Designing an antibody Fv against a Collinsella HPr domain protein

The surface this antibody covers is a largely helical face of an HPr domain-containing protein from Collinsella. It includes two arginines, a nonpolar patch containing two methionines, and a glutamate and threonine near the C-terminus.

Target sequence: MITISHVILSPQGLHARPIAQLCRCALDHASAIAVATRGNEADARDMVALMGLDARAGDELIITVEGPDEEPCAAAVRELCATAL

Starting antibody: VH: DVQLQESGPSLVKPSQTLSLTCSVTGDSITLDQWSWIRKFPGNRLEYMGFVHAFGESGYNPSLKSRISITRDTSKNQYYLDLNSVTTEDTATYYCANDLDGYWGQGTLVTVSA VL: DIVLTQSPATLSVTPGNSVSLSCRASQSLGHKLHWYQQKSHESPRLLIKYASRLQSGIPSRFSGSGSGTDFTLSINSVETEDFGMYFCQQDADELSTFGGGTKLEIK

Predicted structure:
């Protein structure tokens, strides 16, 4: 299991575009991706649940990646955080 | 890989509605943001608008009263409607996932009486 | 709207020489500035994302730099296949915009 902590820098927060990118990343890998903030958690394959986190600029996301391909999956998640969040 | 293909008329009369279809293969349009972009004679690019992963659209303010961008996820297609065209709307129209660098080949639309 | 101003409008170069293309933004973009190439009768080709991230399949003679409001695309040792239009694009706002372009042509 790999855990990633990211503070959202994007002024738009976790909006439709990065949500879709997270979902695509989750669908492209065998590993499970969970995103948590402010006491709520969403499976990254569930775009509606991700939107429901209502994560904003300055919020800390705790992202867990667990599965057979967790190393490349976590690398993709880190890249997405650095560019879109 | 992702492929995009524009289709629609190449000639439209002034005051009519220009309607174009983008057919997307190799990926689902539900997982990304999809754009219409046009290139005028003289090589100026104009971002027209998008439809995002939740199916809502955003439009260039200069076109907002005339433009509609919609999608049909069952056909994996999205659409451009531009109302009340003039000769100044003559351009090559691209559908694109421009932030990931996927573009259609472009379709020239001429607005002429 | 965020306005992107590209300069020069036209740049004539002898193959083998190096050039730099400028893009200036009307407000800070951070690093959310991308570069496209478009040759005659082709669709735009993404070269650089986020000011400096070279895209897969793009020759290493291309590089990008800058942040905030001033950005540069550099081409070391221009090759004949590099002639065409170059556009910058911002995604710092909900709606993207393009610069006016720089035409790179043979001297």
């Amino acid at each position: 299991m790999i855990t990633i902590s990211h503070v959202i820098l994007s002024p738009q927060g976790l909006h439709a575009r990065p949500i879709a990118q997270l979902c695509r990343c989750a669908l492209d890998h065998a590993s499970a991706i969970a995103v948590a903030t402010r006491g709520n958690e969403a499976d990254a394959r569930d775009m509606v649940a991700l939107m429901g986190l209502d994560a904003r600029a300055g919020d800390e996301l705790i992202i867990t990646v667990e599965g057979p391909d967790e190393e490349p999956c976590a690398a993709a998640v880190r890249e997405l955080c650095a560019t879109a969040l | 890989d992702v492929q995009l293909q524009e289709s629609g008329p190449s000639l439209v009369k002034p005051s009519q509605t220009l309607s174009l279809t983008c057919s997307v293969t190799g990926d689902s349009i539900t997982l990304d943001q999809w754009s219409w972009i046009r290139k005028f004679p003289g090589n100026r690019l104009e971002y027209m608008g998008f439809v995002h992963a939740f199916g809502e659209s955003g439009y260039n303010p200069s076109l907002k009263s005339r433009i509609s961008i919609t999608r049909d996820t069952s056909k994996n297609q999205y659409y451009l409607d531009l109302n009340s065209v003039t000769t100044e709307d003559t351009a090559t129209y691209y559908c694109a996932n421009d932030l990931d660098g996927y573009w259609g080949q472009g379709t020239l639309v001429t607005v002429s009486a | 709207d965020i306005v992107l101003t590209q300069s020069p409008a036209t740049l004539s170069v002898t193959p083998g020489n190096s050039v730099s293309l400028s893009c200036r933004a009307s407000q800070s973009l951070g690093h959310k500035l991308h570069w496209y190439q478009q040759k005659s009768h082709e669709s735009p080709r993404l070269l650089i994302k986020y000011a400096s991230r070279l895209q897969s399949g793009i020759p290493s003679r291309f590089s990008g730099s800058g942040s905030g409001t001033d950005f540069t695309l550099s081409i070391n040792s221009v090759e004949t296949e590099d002639f065409g239009m170059y556009f910058c694009q911002q995604d710092a706002d909900e709606l993207s915009t393009f610069g006016g372009g720089t035409k790179l042509e043979i001297k």

Numbering runs sequentially along each chain and follows no antibody scheme. All structures and binding outcomes here are computed predictions, and none comes from an experiment.

At the start, heavy-chain D27 and D32 form salt bridges with target R24, while heavy-chain H52, A53 and F54 cover the nonpolar patch. Heavy-chain L99 and light-chain D91 meet target R17, and light-chain Y50 and R53 reach target T83 and E79, respectively. Each round mutates the working design, the best so far, and is compared with it.

1. Light-chain K32→L, in CDR-L1, is predicted to boost binding and is kept. The lysine only grazes target S10 and T83, and the leucine is similarly peripheral, near P11 and T83. The gains lie elsewhere: light-chain H31 hydrogen-bonds to the backbone of target T83, light-chain R53 leans on that threonine, and light-chain D93 makes a backbone hydrogen bond to target Q12. Leucine may help the surrounding loops settle.

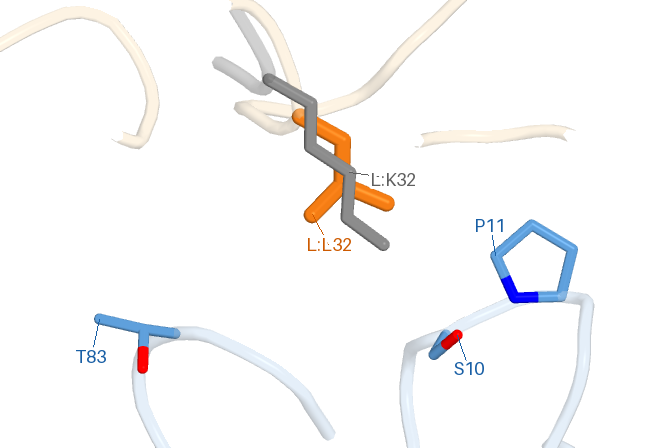
Light-chain K32→L near target S10, P11 and T83, with the old side chain gray, the new one orange and target residues blue. In every panel, a dashed line is a polar contact in that particular model; the text goes by what most predictions agree on, which may be fewer bonds.

2. Heavy-chain F54→W, in CDR-H2, ranks lower. Phenylalanine lies against target A16, I19, M47, V48 and M51, and tryptophan keeps all but V48. Heavy-chain L31 also trades target R24 and M47 for target L27. The larger ring probably fits this patch less neatly.

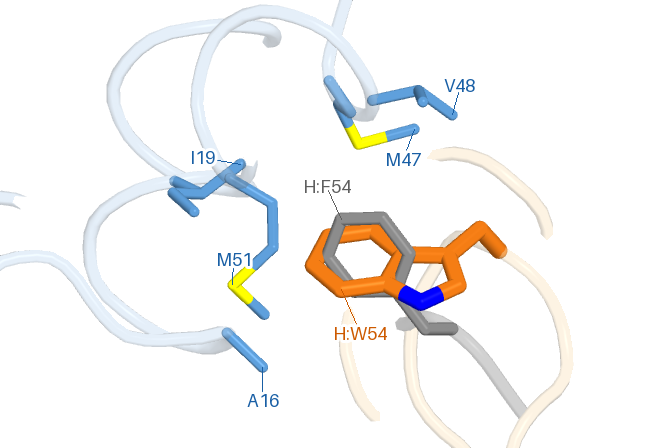
Heavy-chain F54→W with target A16, I19, M47, V48 and M51.

3. Heavy-chain L99→W, in CDR-H3, comes out behind in the prediction. Leucine rests against target R17, whereas tryptophan rests against target Q21. The new contact apparently does not make up for the old one.

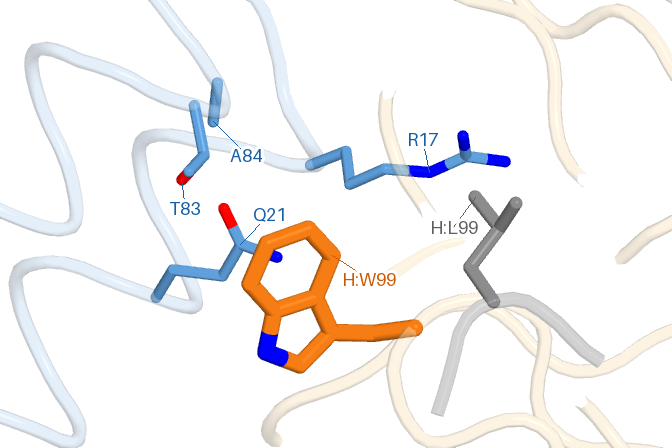
Heavy-chain L99→W with target R17, Q21, T83 and A84.

4. Heavy-chain N97→Y, in CDR-H3, is predicted to impair binding. Neither side chain touches the target consistently, but light-chain R53 loses its contact with target T83. The cost of the added bulk seems to be indirect.

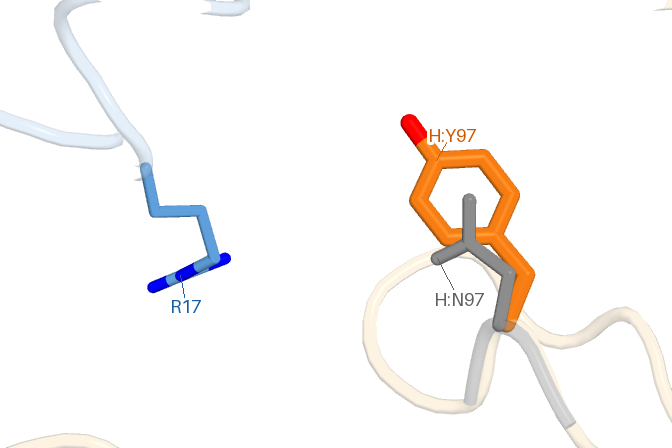
Heavy-chain N97→Y with target R17.

5. Heavy-chain H52→D, in CDR-H2, ranks far higher and joins the working design. Both residues sit against target A16, and heavy-chain L31 gains a contact with target C23. That hardly explains so large a change. A negative charge may suit a surface bearing arginines, although no new salt bridge appears.

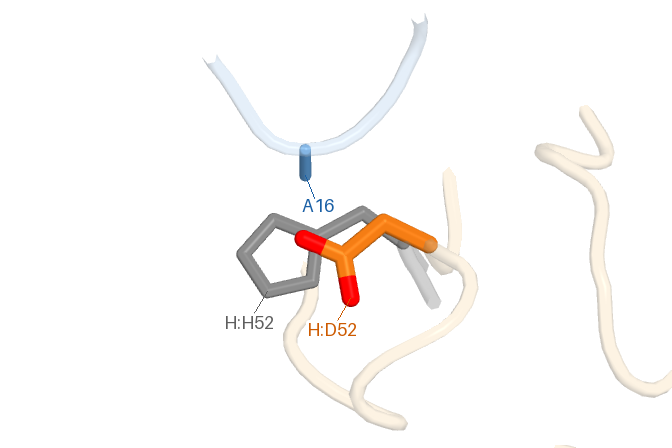
Heavy-chain H52→D beside target A16.

6. Heavy-chain L99→Y is predicted to diminish binding sharply. Leucine now touches target R17 and Q21; tyrosine retains both and hydrogen-bonds to the R17 backbone. However, heavy-chain L31 leaves target M47, and the light-chain hydrogen bonds from round 1 disappear. A local gain seems to be outweighed by losses across the interface.

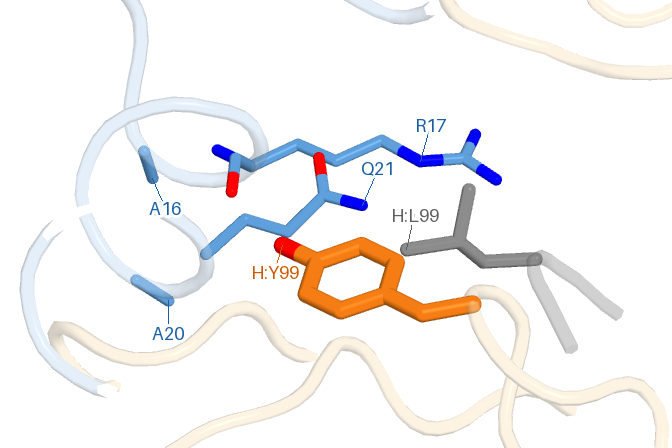
Heavy-chain L99→Y with target A16, R17, A20 and Q21.

7. Heavy-chain Q33→L/F54→M with light-chain Y50→T comes out far behind in the prediction. In CDR-H1, heavy-chain L33 contacts target A20, where glutamine only brushed target R17. Heavy-chain M54 keeps just V48 and M51 of the target's nonpolar patch, and light-chain T50, in CDR-L2, gives up target T83. The antibody also docks differently, and no single mutation can be blamed.

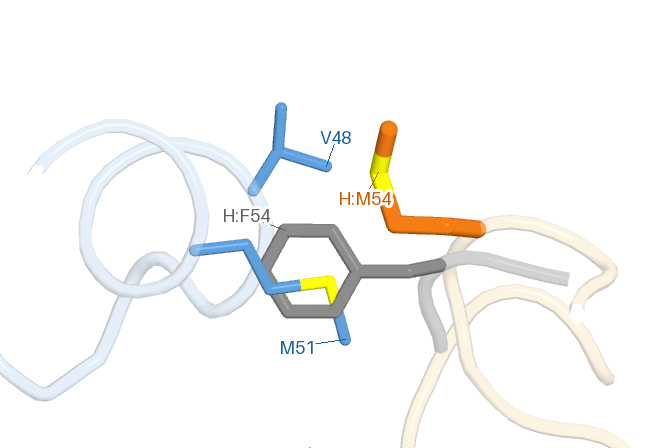
Heavy-chain F54→M with target V48 and M51, the old binder overlaid on the new pose.

8. Heavy-chain L31→Y, in CDR-H1, ranks lower. Leucine touches target C23, R24 and M47, and tyrosine exchanges R24 for target L27. The smaller aliphatic side chain may fit better beside the arginine.

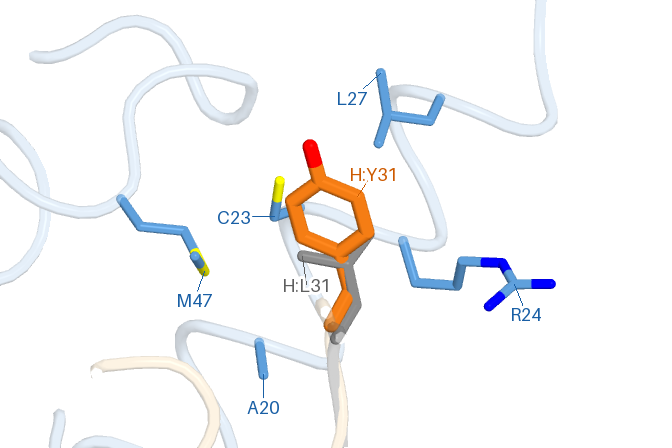
Heavy-chain L31→Y with target A20, C23, R24, L27 and M47.

9. Heavy-chain L31→Y with light-chain Y50→P/R53→K is predicted to impair binding. This time the tyrosine reaches target L27 without leaving R24, and target R17 gains salt bridges from heavy-chain D32 and D100. Light-chain P50 still touches target T83 and light-chain K53 still pairs with target E79, but T83 loses its contact with light-chain position 53 and its hydrogen bond from light-chain H31. Those losses may offset the gains, though the mutations' effects cannot be separated.

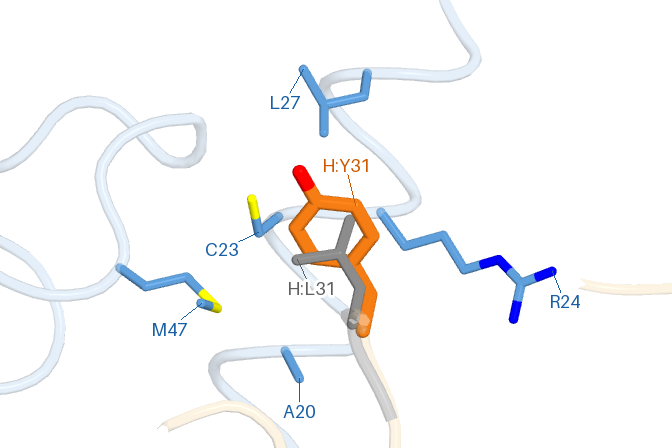
Heavy-chain L31→Y in the combined mutant, with target A20, C23, R24, L27 and M47.

10. With heavy-chain D32→G, in CDR-H1, the design ranks far lower. In the working design this aspartate only skims target A20 and R24, and glycine skims A20 alone. Light-chain Y50 gains a hydrogen bond to target Q21, but heavy-chain L31 loses target R24 and light-chain H31 loses its bond to target T83. Glycine may loosen the loop, and it also removes a negative charge near an arginine.

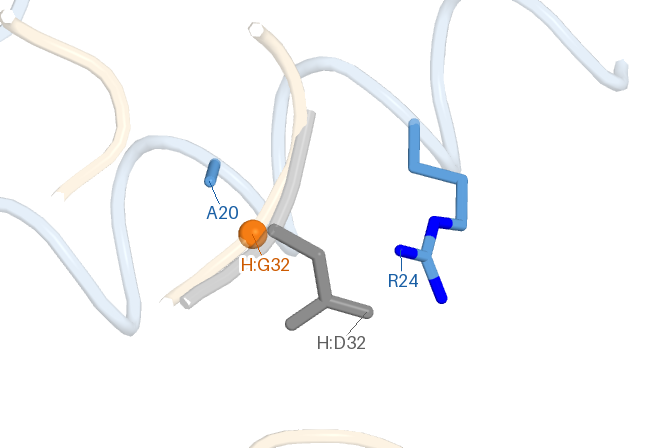
Heavy-chain D32→G with target A20 and R24.

11. Heavy-chain D27→L/L99→Y with light-chain L29→I comes out ahead in the prediction, and all three mutations are carried forward. Heavy-chain L27, in CDR-H1, replaces a salt bridge to target R24 with nonpolar contact. Heavy-chain position 99 leaves target R17: the tyrosine lies along target Q21 and R24 and hydrogen-bonds to target D28 and the C25 backbone. Light-chain position 29, in CDR-L1, makes no lasting contact before or after. Elsewhere, light-chain L32 and R53 settle against target T83 and E79, respectively, while heavy-chain L31 loses its contacts. The contrast with round 6 suggests that the tyrosine's value depends on the accompanying mutations.

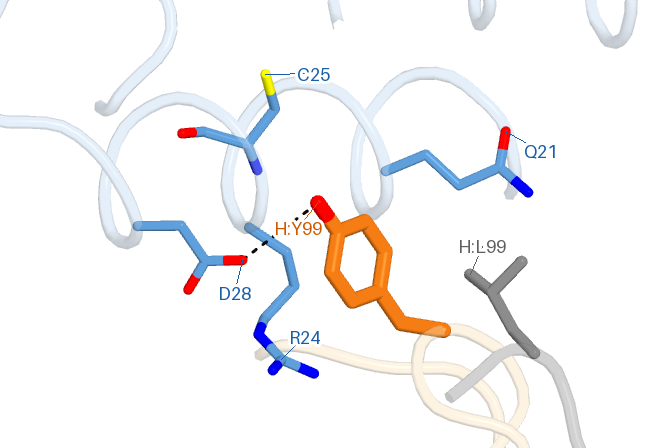
Heavy-chain L99→Y with target Q21, R24, C25 and D28, the old binder overlaid on the new pose.

12. Heavy-chain Y99→F is predicted to diminish binding. The ring still touches target Q21 and R24 and adds R17 and A20, but the hydrogen bonds to target C25 and D28 are gone. Because only the hydroxyl is removed, those bonds probably help anchor the tyrosine.

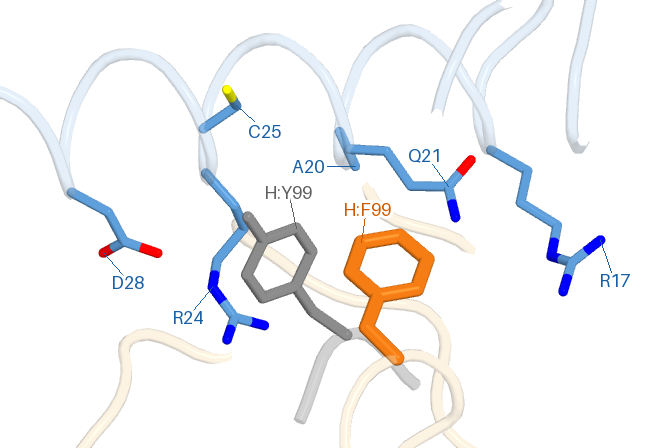
Heavy-chain Y99→F with target R17, A20, Q21, R24, C25 and D28.

13. Heavy-chain Y99→R falls far behind in the prediction. Arginine gives up the tyrosine's contacts and lies against target R17, bringing like charges together. The antibody shifts, heavy-chain L27 leaves target R24, and the salt bridges from heavy-chain D98 to target R17 and from heavy-chain D100 to target R24 break. Repulsion is a plausible cause.

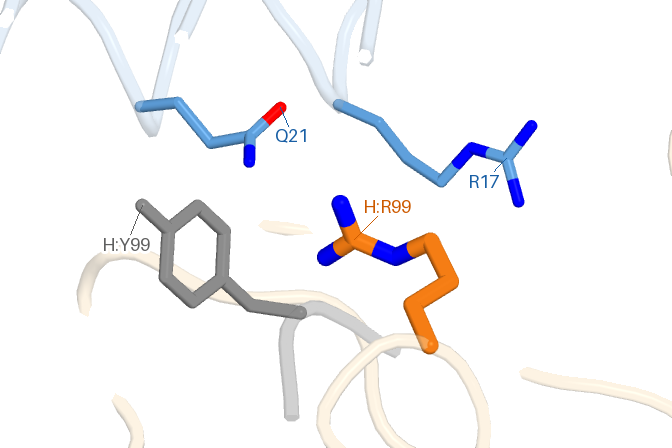
Heavy-chain Y99→R with target R17 and Q21, the old binder overlaid on the new pose.

14. Light-chain Y50→D leaves predicted binding essentially unchanged and is not adopted. Tyrosine rests on target E79 and T83; aspartate keeps T83 but puts a negative charge near E79. The contacts do not explain why this is tolerated.

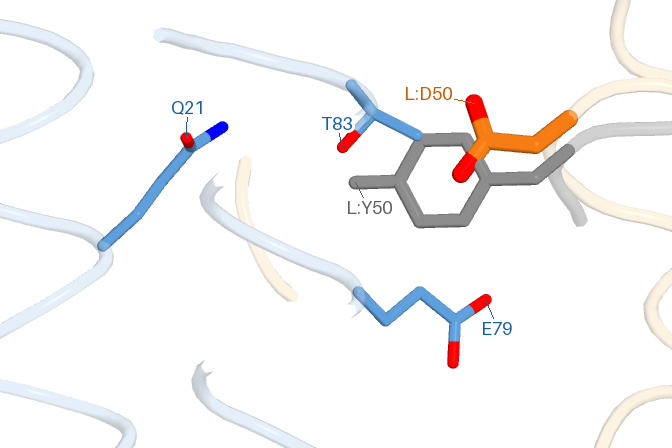
Light-chain Y50→D with target Q21, E79 and T83.

15. Heavy-chain L27→D, which restores the starting residue, ranks far lower. Leucine lies against target R24, but with aspartate the antibody cannot be placed reliably, so its contacts are unknown. Together with round 6, this suggests that heavy-chain Y99 depends on the leucine, perhaps because both lie against the same arginine.

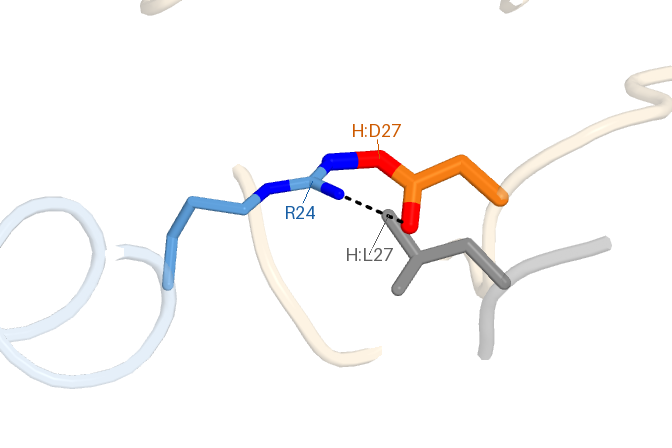
Heavy-chain L27→D with target R24.

16. Heavy-chain F54→L is predicted to impair binding. Leucine retains target A16 and M51 but misses I19 and M47, and heavy-chain A53 also loses target M47. The smaller side chain seems unable to span the patch.

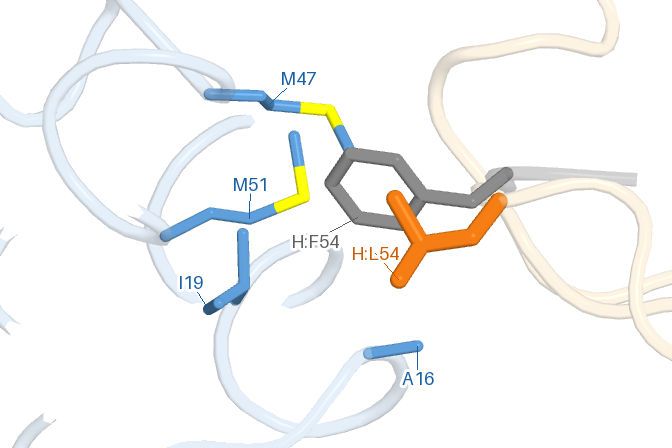
Heavy-chain F54→L with target A16, I19, M47 and M51.

17. Heavy-chain D98→E with light-chain Y50→Q/D91→Q ranks far lower. In CDR-H3, the glutamate keeps the salt bridge to target R17 and adds a hydrogen bond to target Q21. Light-chain Q50 loses target T83 and only grazes E79. In CDR-L3, light-chain Q91 keeps a backbone hydrogen bond to target R17 but loses the salt bridge and close packing. New backbone bonds to that arginine from light-chain D93 and E94 apparently do not compensate, although no mutation's share is isolated.

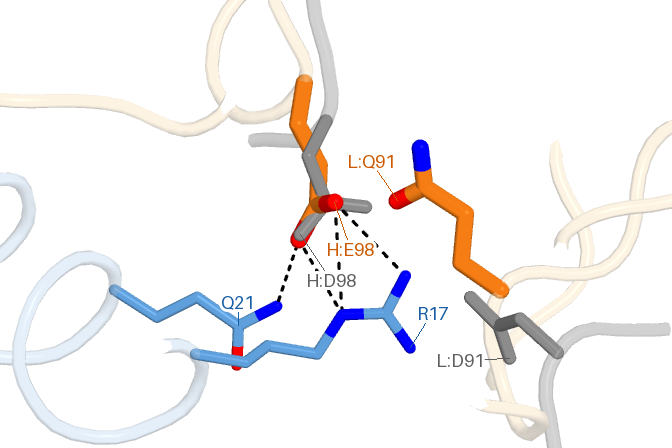
Heavy-chain D98→E and light-chain D91→Q with target R17 and Q21.

The best design overall comes from round 11 and carries heavy-chain D27→L/H52→D/L99→Y and light-chain L29→I/K32→L. It ranks far higher than the start, and its interface is predicted with confidence.

Final antibody: VH: DVQLQESGPSLVKPSQTLSLTCSVTGLSITLDQWSWIRKFPGNRLEYMGFVDAFGESGYNPSLKSRISITRDTSKNQYYLDLNSVTTEDTATYYCANDYDGYWGQGTLVTVSA VL: DIVLTQSPATLSVTPGNSVSLSCRASQSIGHLLHWYQQKSHESPRLLIKYASRLQSGIPSRFSGSGSGTDFTLSINSVETEDFGMYFCQQDADELSTFGGGTKLEIK

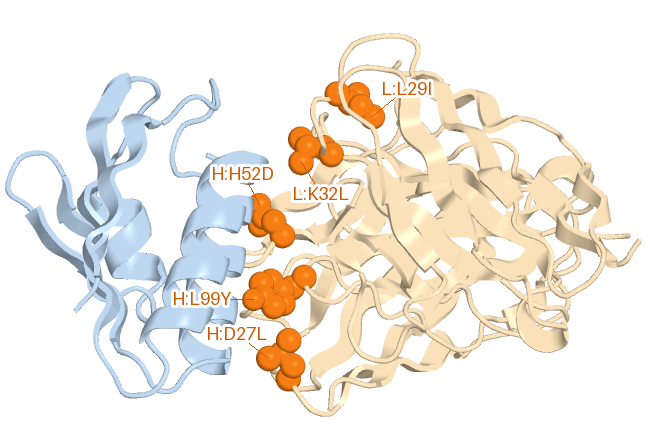
The final complex, with the target pale blue, the antibody pale orange and side chains that differ from the start as orange spheres.

The predictions favor a binder that surrounds the target's two interface arginines with both acidic partners and close packing. Heavy-chain D98 and light-chain D91 pair with target R17, and heavy-chain D32 and D100 pair with target R24. Against R24, the favored combination is heavy-chain L27 with Y99, whose hydroxyl reaches target C25 and D28.

Over the nonpolar patch, phenylalanine is preferred to tryptophan or leucine at heavy-chain 54, with aspartate strongly preferred to histidine at heavy-chain 52. Around target E79 and T83, the favored design uses light-chain L32 and R53, while light-chain 50 accepts tyrosine or aspartate. In the heavy chain, the predictions argue against arginine at 99, glycine at 32, tyrosine at 31 or 97, and pairing Y99 with D27.